# A nanobody interface with a cyclodeaminase/cyclohydrolase family protein

The target was a cyclodeaminase/cyclohydrolase family protein from Bacillota: MMLLDLTVREFLEELGSDSAVPGGGSASALAGAAAGSLVQMVARISTRKEENPHLKGAQEKAAALTDRLSDLIQRDADAFAKVMQAFRLPKGTPEEKAARSRAIEAAYHEAAAVPLEVMEIGVEMLALAEVVAEHGIASAISDACVASQLSWAAVQGAAYNVRINLPGIKDEEFVQQAQSRMEELLYAADESKLVVEKCLCQRTEAR

The starting nanobody, numbered sequentially rather than by an antibody scheme, was: EVQLVESGGGLVQAGGSLRLSCVASGIISNMYSAAWYRQPPGNERDWVATIVRVVTLLADSVKGRFTVSRDNAKNTLYLQMNSLEPEDTATYYCWDRRRRIWGQGTLVTVSS

Structure prediction before any mutation:
């Protein structure tokens, strides 16, 4: 099933069903993609009448990150399916057991790597939300704030999916690096979100 | 008191390269949100580059020629300027976006 071919209604129905996929990882990637669309919208409406050199690059980067997050919606579901498939592999001979073990390890690596990539992109999107909050037109500040909140939620939500898959990985160096990187990304996300909130406060104090 | 100190400016021939540095004195925290501006002689200050964490943005006039980066351990912001043109002649300023402070500037002169 190609999740990006669903209507919003159909996707929400699948997400809320008893199906194994899509799940919270796909939902986190979707939140990040929605944030990226809002960043692009703020940049576009802010430059409709006048060029603003600060915003052109932000628009372009947000578009590329949105495409990557959109792909991650499907990749999250596919990675989970591969974990389930690996557990169903034959284990009747020593050769089969070894192949199954390698398949399980590889599948867990991917299942952790996908949400970690969502977290990486989410922090980049939060930084772009800072840019459009600063340089965008005042009437779009609420959309920049929503983009910030959705990007933050994508980072936070994807972190749970990283955590749940790490115990299945025997590569201790990878697990330590992923845990350390996840902590850095969570800290960065919190900092960037606060910056956007400060921009909203400053723009609304005159009222 | 926090001060930003730029360095690395000077005279360079067209086609040459320079690397500018901006060090934040009086603080230990990194400048994760910062920018470079330049002021050509007799003109207004123009935006050159912004860095927010790992995201970098460049003005169209410098894309492909300039790179902005940061060394967190040294609390230093860099601007690598390649393929310099006489139009790049300006005083270059570092701007800490969060603290809203400017550096003193460093002059870059590109001769034809």
């Amino acid at each position: 099933m190609m999740l990006l071919d669903l209507t919003v209604r159909e996707f929400l129905e699948e997400l809320g069903s008893d199906s194994a996929v899509p799940g919270g990882g796909s939902a986190s990637a979707l939140a990040g993609a929605a944030a990226g669309s809002l960043v692009q919208m703020v940049a576009r409406i802010s430059t409709r009448k006048e060029e603003n050199p600060h915003l052109k690059g932000a628009q372009e980067k947000a578009a590329a990150l949105t495409d990557r997050l959109s792909d991650l919606i499907q990749r999250d579901a596919d990675a989970f399916a591969k974990v389930m498939q690996a557990f169903r592999l034959p284990k009747g001979t020593p050769e089969e057991k070894a192949a199954r073990s390698r398949a399980i390890e590889a599948a867990y690596h991917e299942a952790a790597a996908v949400p970690l990539e969502v977290m990486e992109i989410g922090v980049e999107m939060l930084a772009l939300a800072e840019v459009v909050a600063e340089h965008g037109i005042a009437s779009a500040i609420s959309d920049a704030c929503v983009a910030s909140q959705l990007s933050w939620a994508a980072v936070q939500g994807a972190a749970y999916n990283v955590r749940i898959n790490l115990p299945g990985i025997k590569d201790e160096e990878f697990v330590q690096q992923a845990q350390s990187r996840m902590e850095e990304l969570l800290y960065a996300a919190d900092e960037s979100k606060l910056v956007v909130e400060k921009c909203l406060c400053q723009r609304t104090e005159a009222r | 008191e926090v001060q930003l100190v730029e360095s690395g400016g000077g005279l360079v021939q067209a086609g040459g390269s320079l690397r500018l540095s901006c060090v934040a004195s009086g603080i230990i925290s990194n400048m994760y949100s910062a920018a470079w501006y330049r002021q050509p002689p007799g003109n207004e200050r123009d935006w050159v580059a912004t860095i927010v964490r790992v995201v970098t943005l460049l003005a169209d006039s410098v894309k492909g020629r300039f790179t902005v980066s940061r060394d967190n351990a040294k609390n230093t912001l860099y601007l690598q300027m390649n393929s310099l043109e006489p139009e790049d002649t300006a005083t270059y300023y570092c701007w800490d976006r969060r603290r809203r402070i400017w550096g003193q500037g460093t002059l870059v002169t590109v001769s034809s």

All structures and binding outcomes described here were computational predictions, and none was measured.

## The CDR1 and CDR3 margin

The first round introduced Y32N+R97K. Binder Y32, in CDR1, had grazed target E130, E191 and V195, while R97, in CDR3, had formed a salt bridge with target E134. Per the model, binding moved neither up nor down, and the starting design remained the incumbent. K97 preserved the salt bridge and N32 still brushed target E191, suggesting that the pair left the important interactions intact.

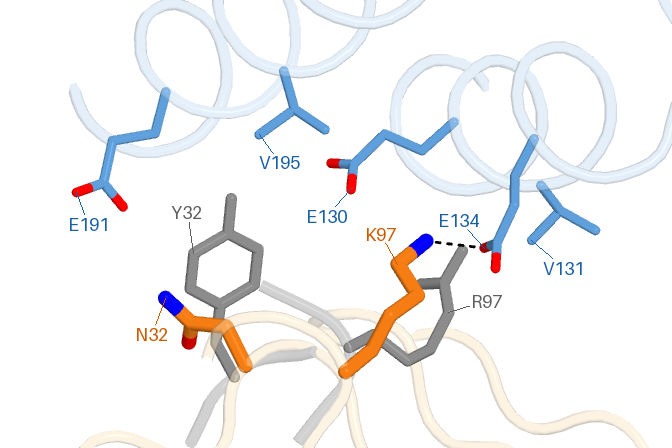
Y32N+R97K is shown near target E130, E134, E191 and V195, with old side chains in gray, new ones in orange and target residues in blue. The close-ups each come from a single predicted structure, whose polar contacts are dashed; the description keeps to bonds found in a majority of the models.

The next round, R97N, removed the binder charge that had paired with target E134. The predicted interaction was essentially unaffected, and the incumbent stayed. N97 made only glancing contact with that glutamate, while binder Y37 gained a hydrogen bond to target H54. The salt bridge appeared to be dispensable, or at least readily offset.

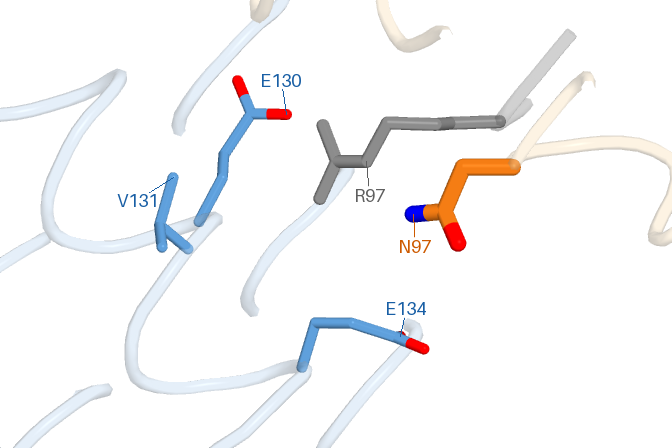
R97N is shown beside target E130, V131 and E134.

## CDR2 and the adjoining acidic surface

L57G removed a CDR2 side chain that had rested against target G57, A58, K61 and V131. The computed call was that binding fell sharply, and the mutation was discarded. The variant could not be placed reliably on the target. Glycine probably left a hydrophobic space unfilled and may also have loosened the loop.

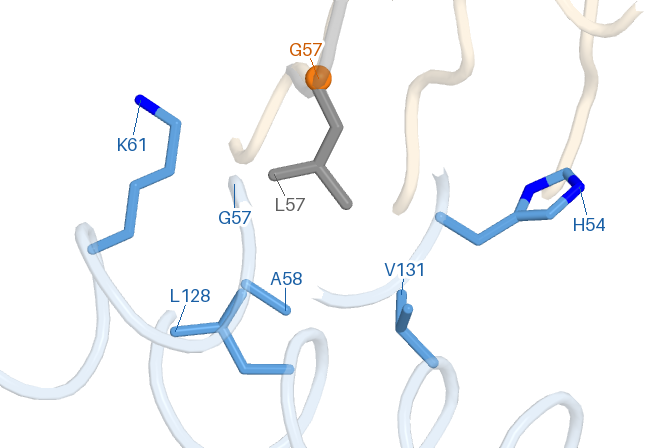
L57G is laid onto the earlier design's pose among target G57, A58, K61 and V131.

The binder was then changed by V52E, at a CDR2 valine that had lain against target A127. What followed for predicted binding was severe impairment, so valine was kept. No dependable binding geometry emerged. A carboxylate would plausibly be ill suited to this small nonpolar contact, particularly with target E130 nearby.

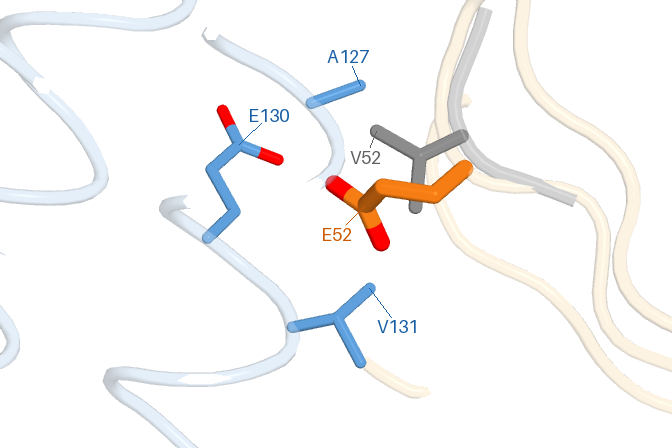
V52E is shown with target A127, E130 and V131.

R98D reversed the charge of a CDR3 residue that had only skimmed target E191. Once it was in the sequence, expected affinity was about unchanged, and the incumbent stood. D98 had no persistent target contact. Binder R53 lost its salt bridge to target E191 and its contact with A188 but reached A127, which suggested that this ion pair was also replaceable.

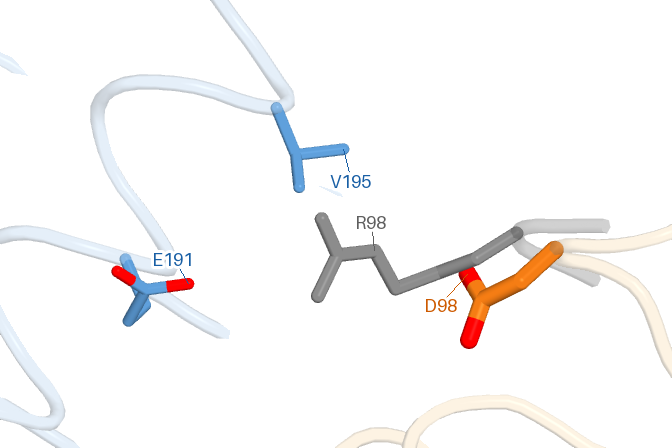
R98D is shown near target E191 and V195.

R53M+L57V altered two CDR2 positions. Binder R53 had leaned on target A188 and formed a salt bridge with E191, while L57 had covered the patch around target A58 and V131. Modelled binding moved steeply downward relative to the incumbent, and neither mutation was retained. The complex had no trustworthy arrangement. Lost polar interactions or reduced packing could have been responsible, but this round could not separate them.

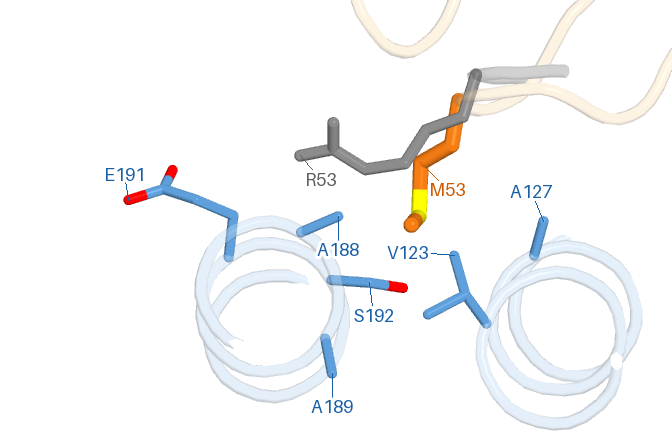
R53M is shown with target A127, A188, E191 and S192.

V52H+V55Q placed larger, polar side chains at two CDR2 valines. Both had contacted target A127, and binder V55 had also met target E124 and L128. The predicted interaction suffered greatly, and the pair was dropped. With no credible pose to inspect, disruption of a close nonpolar fit was only an inference, and neither mutation could be blamed individually.

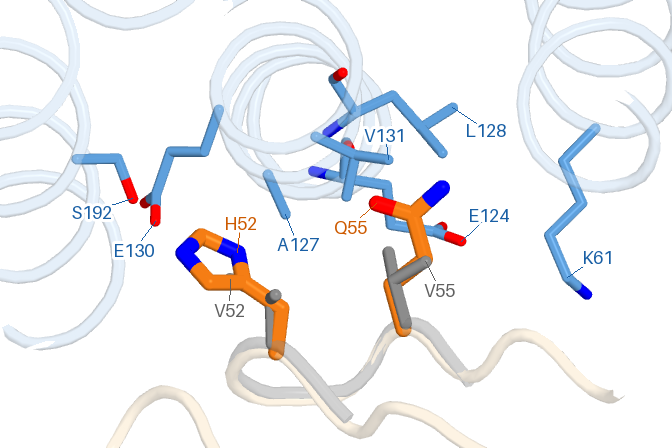
V52H+V55Q is superimposed on the earlier design's pose near target E124, A127, L128 and E130.

L57V was next made alone, shortening the binder side chain that had touched target G57, A58, K61 and V131. The model's call was that binding was far down, and leucine stayed. The bound orientation was again uncertain. Hydrophobicity alone seemed insufficient, perhaps because valine lacks leucine's reach. This mutation could by itself have accounted for the loss with R53M+L57V, leaving the effect of methionine unresolved.

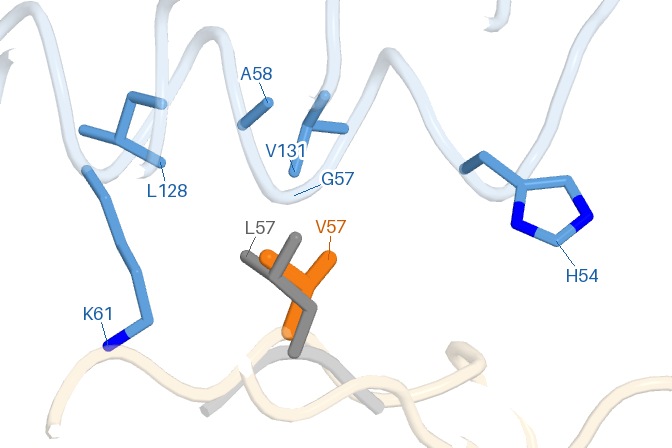
L57V is shown among target G57, A58, K61, L128 and V131.

In CDR3, R97F exchanged the salt-bridge partner of target E134 for an aromatic ring. The computed consequence was impaired binding, and the incumbent was retained. F97 settled against target E134 and H135, and binder S33 gained a hydrogen bond to target E130, but the backbone hydrogen bond between binder T56 and target K61 disappeared. Since asparagine had been tolerated, a bulky nonpolar group on a polar surface was a likelier cause than the missing charge.

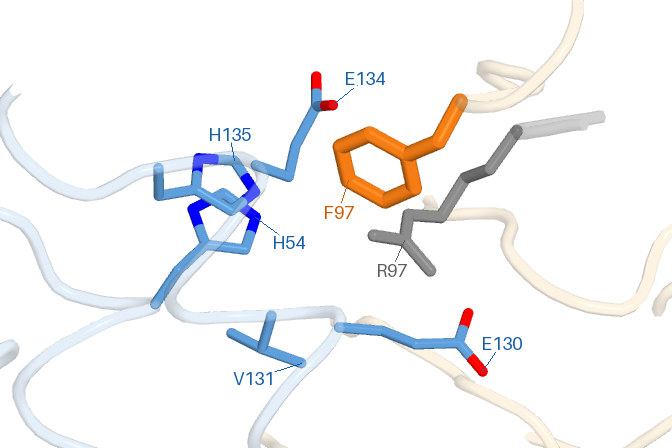
R97F is shown beside target E130, V131, E134 and H135.

L57Y enlarged the CDR2 residue that had been seated against target G57, A58, K61 and V131. With tyrosine in the sequence, predicted affinity was much lower, and the mutation was set aside. No well-defined complex was obtained. The ring was probably too large or too rigid for a space that accommodated leucine.

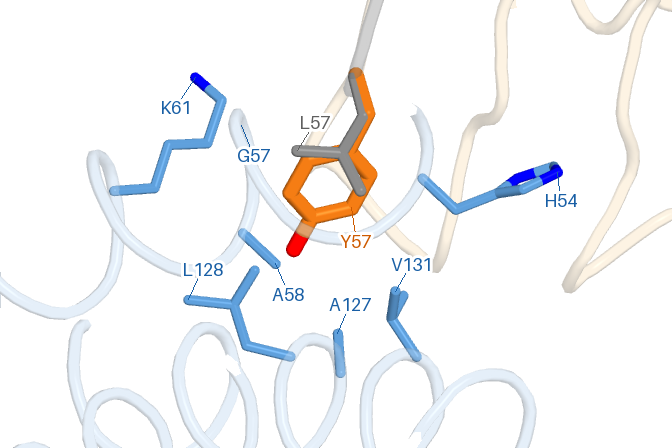
L57Y is laid onto the earlier design's pose beside target G57, A58, K61 and V131.

L57E put a negative charge on the same binder position, whose contacts had included target K61. Per the model, binding moved far downward, and leucine was again kept. The variant found no convincing placement. Any attraction to the lysine presumably failed to repay the burial of a carboxylate. Together, the substitutions here implied a need for both leucine's shape and its nonpolar character.

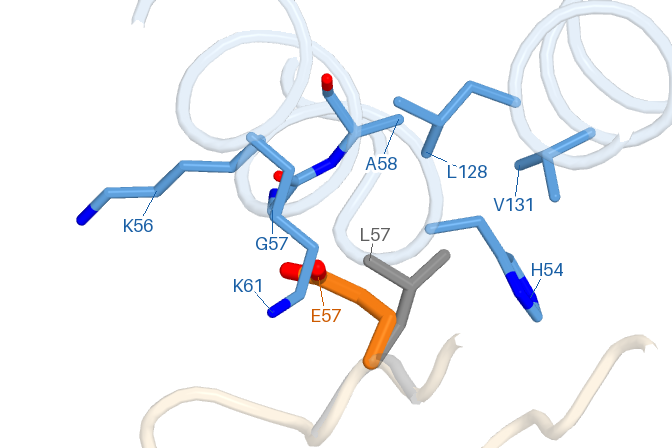
L57E is overlaid on the earlier design's pose near target K56, A58, K61 and V131.

## The CDR2 flanks

L58Y changed the adjacent binder leucine, which had made no sustained contact with the target. The predicted interaction benefited, and this variant became the incumbent. Y58 had no lasting target contact either, so the contacts did not explain the gain. An indirect effect on the conformation of CDR2 was one possibility.

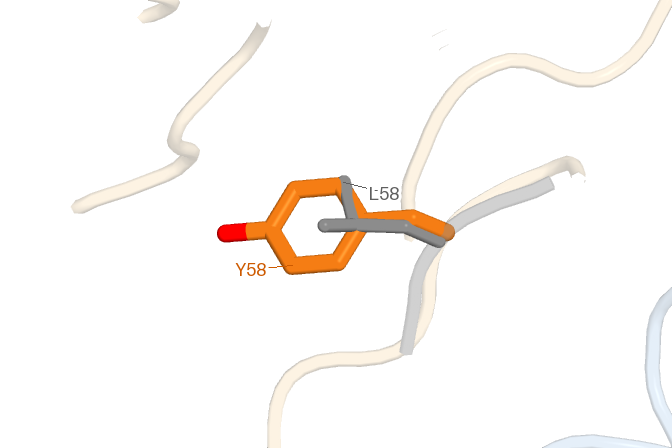
L58Y is shown with no target residue close enough to be drawn.

On this background, R53K replaced a binder arginine that had lain along target A188 and E191, with a salt bridge to E191 and a hydrogen bond to S192. The computed call was a large fall in binding, and arginine was retained. K53 kept the salt bridge but lacked the hydrogen bond and the packing against E191. Packing was also lost between binder Y32 and target E191, and between binder V54 and target E124. Arginine's broad, hydrogen-bonding guanidinium group therefore seemed to offer something that charge alone did not.

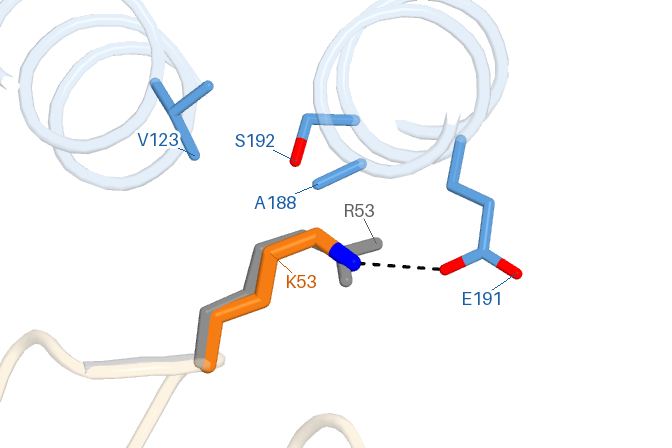
R53K is shown with target V123, A188, E191 and S192.

## Loop positions around target E134 and K61

The binder was next changed by S33W+V54S. S33, in CDR1, had scarcely reached target E130, and V54, in CDR2, had rested on target E124. What followed was enhanced predicted binding, and both mutations joined L58Y in the incumbent. W33 spread across target E130, V131 and E134, whereas S54 only brushed E124 and binder Y32 lost its packing against target E191. The indole's broad contact was a plausible source of the gain, although neither mutation was tested alone.

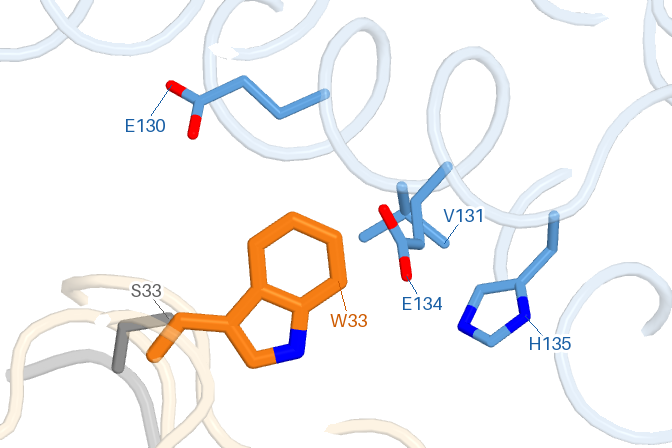
S33W is shown beside target E130, V131, E134 and H135.

R97E reversed the charge of the CDR3 residue that had been paired with target E134. Once it was in the sequence, expected affinity was higher, and the mutation was carried forward. E97 formed a hydrogen bond to target H135 despite lying near the like charge of E134. Binder T50 gained packing and a hydrogen bond with target H54, and binder R53 shifted from target A188 to A127, while some packing on target E130 and G57 was lost. The new hydrogen bonds may have outweighed the repulsion, probably helped by binder R98 and R100, which both paired with target E134 in this variant.

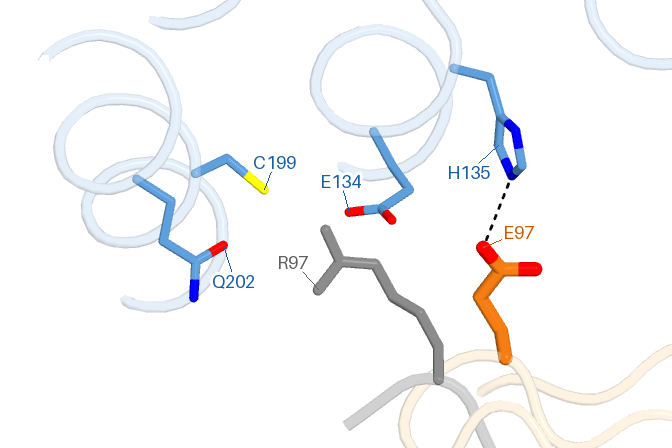
R97E is shown with target E134, H135, C199 and Q202.

T56I made a CDR2 position more hydrophobic, replacing a threonine that by then only grazed target K61. Modelled binding moved neither up nor down relative to the incumbent, and threonine stayed. I56 made no consistent target contact. Binder L57 regained target G57 while binder V55 lost target K61, an exchange compatible with little net effect.

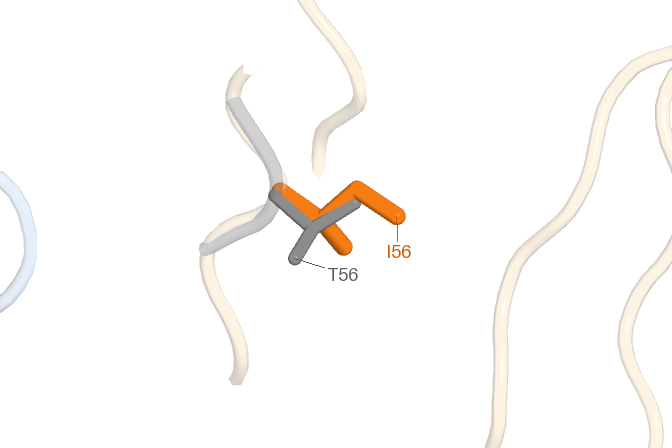
T56I is shown without target residues, none being near enough to draw.

## The interface as a whole

The best design carried S33W+V54S+L58Y+R97E, had a confidently modelled interface, and was predicted to bind far better than the starting nanobody: EVQLVESGGGLVQAGGSLRLSCVASGIISNMYWAAWYRQPPGNERDWVATIVRSVTLYADSVKGRFTVSRDNAKNTLYLQMNSLEPEDTATYYCWDERRRIWGQGTLVTVSS

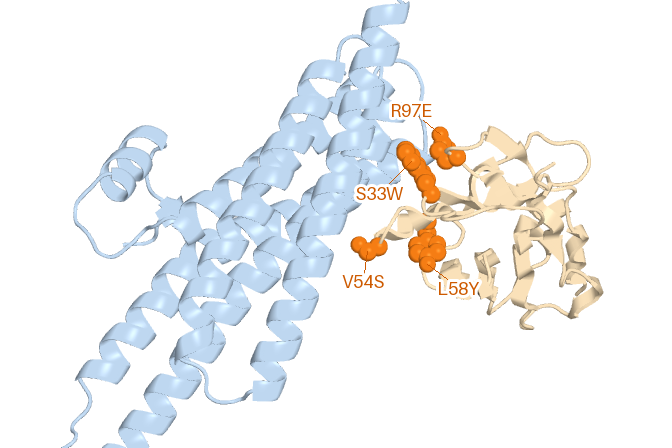
The whole final complex is shown with the target in pale blue, the binder in pale orange and the side chains that differ from the start as orange spheres.

The predictions favored a compact nonpolar centre in CDR2, with binder L57 against target A58, K61 and L128, and binder V52 and V55 around target A127. Beside it they favored arginine at binder position 53, which ultimately formed salt bridges with target E130 and E191. Tryptophan at 33, introduced together with serine at 54, covered target E130, V131 and E134, while tyrosine at 58 helped without an evident contact.

The rim was largely polar. Binder position 97 accepted several polar side chains, with glutamate favored in the later background, where it engaged target H135 and neighbouring arginines met E134. Binder W47 and T50 contacted target H54, and binder D60 and K63 paired with target K56 and E60, respectively, although these positions were never varied.

The changes to avoid, according to the predictions, were smaller, aromatic or acidic replacements for binder L57, glutamate at 52, larger polar residues at 52 and 55 together, lysine at 53 and phenylalanine at 97. Overall, they favored preserving side-chain fit in CDR2 over preserving the original salt bridges of binder R53 and R97.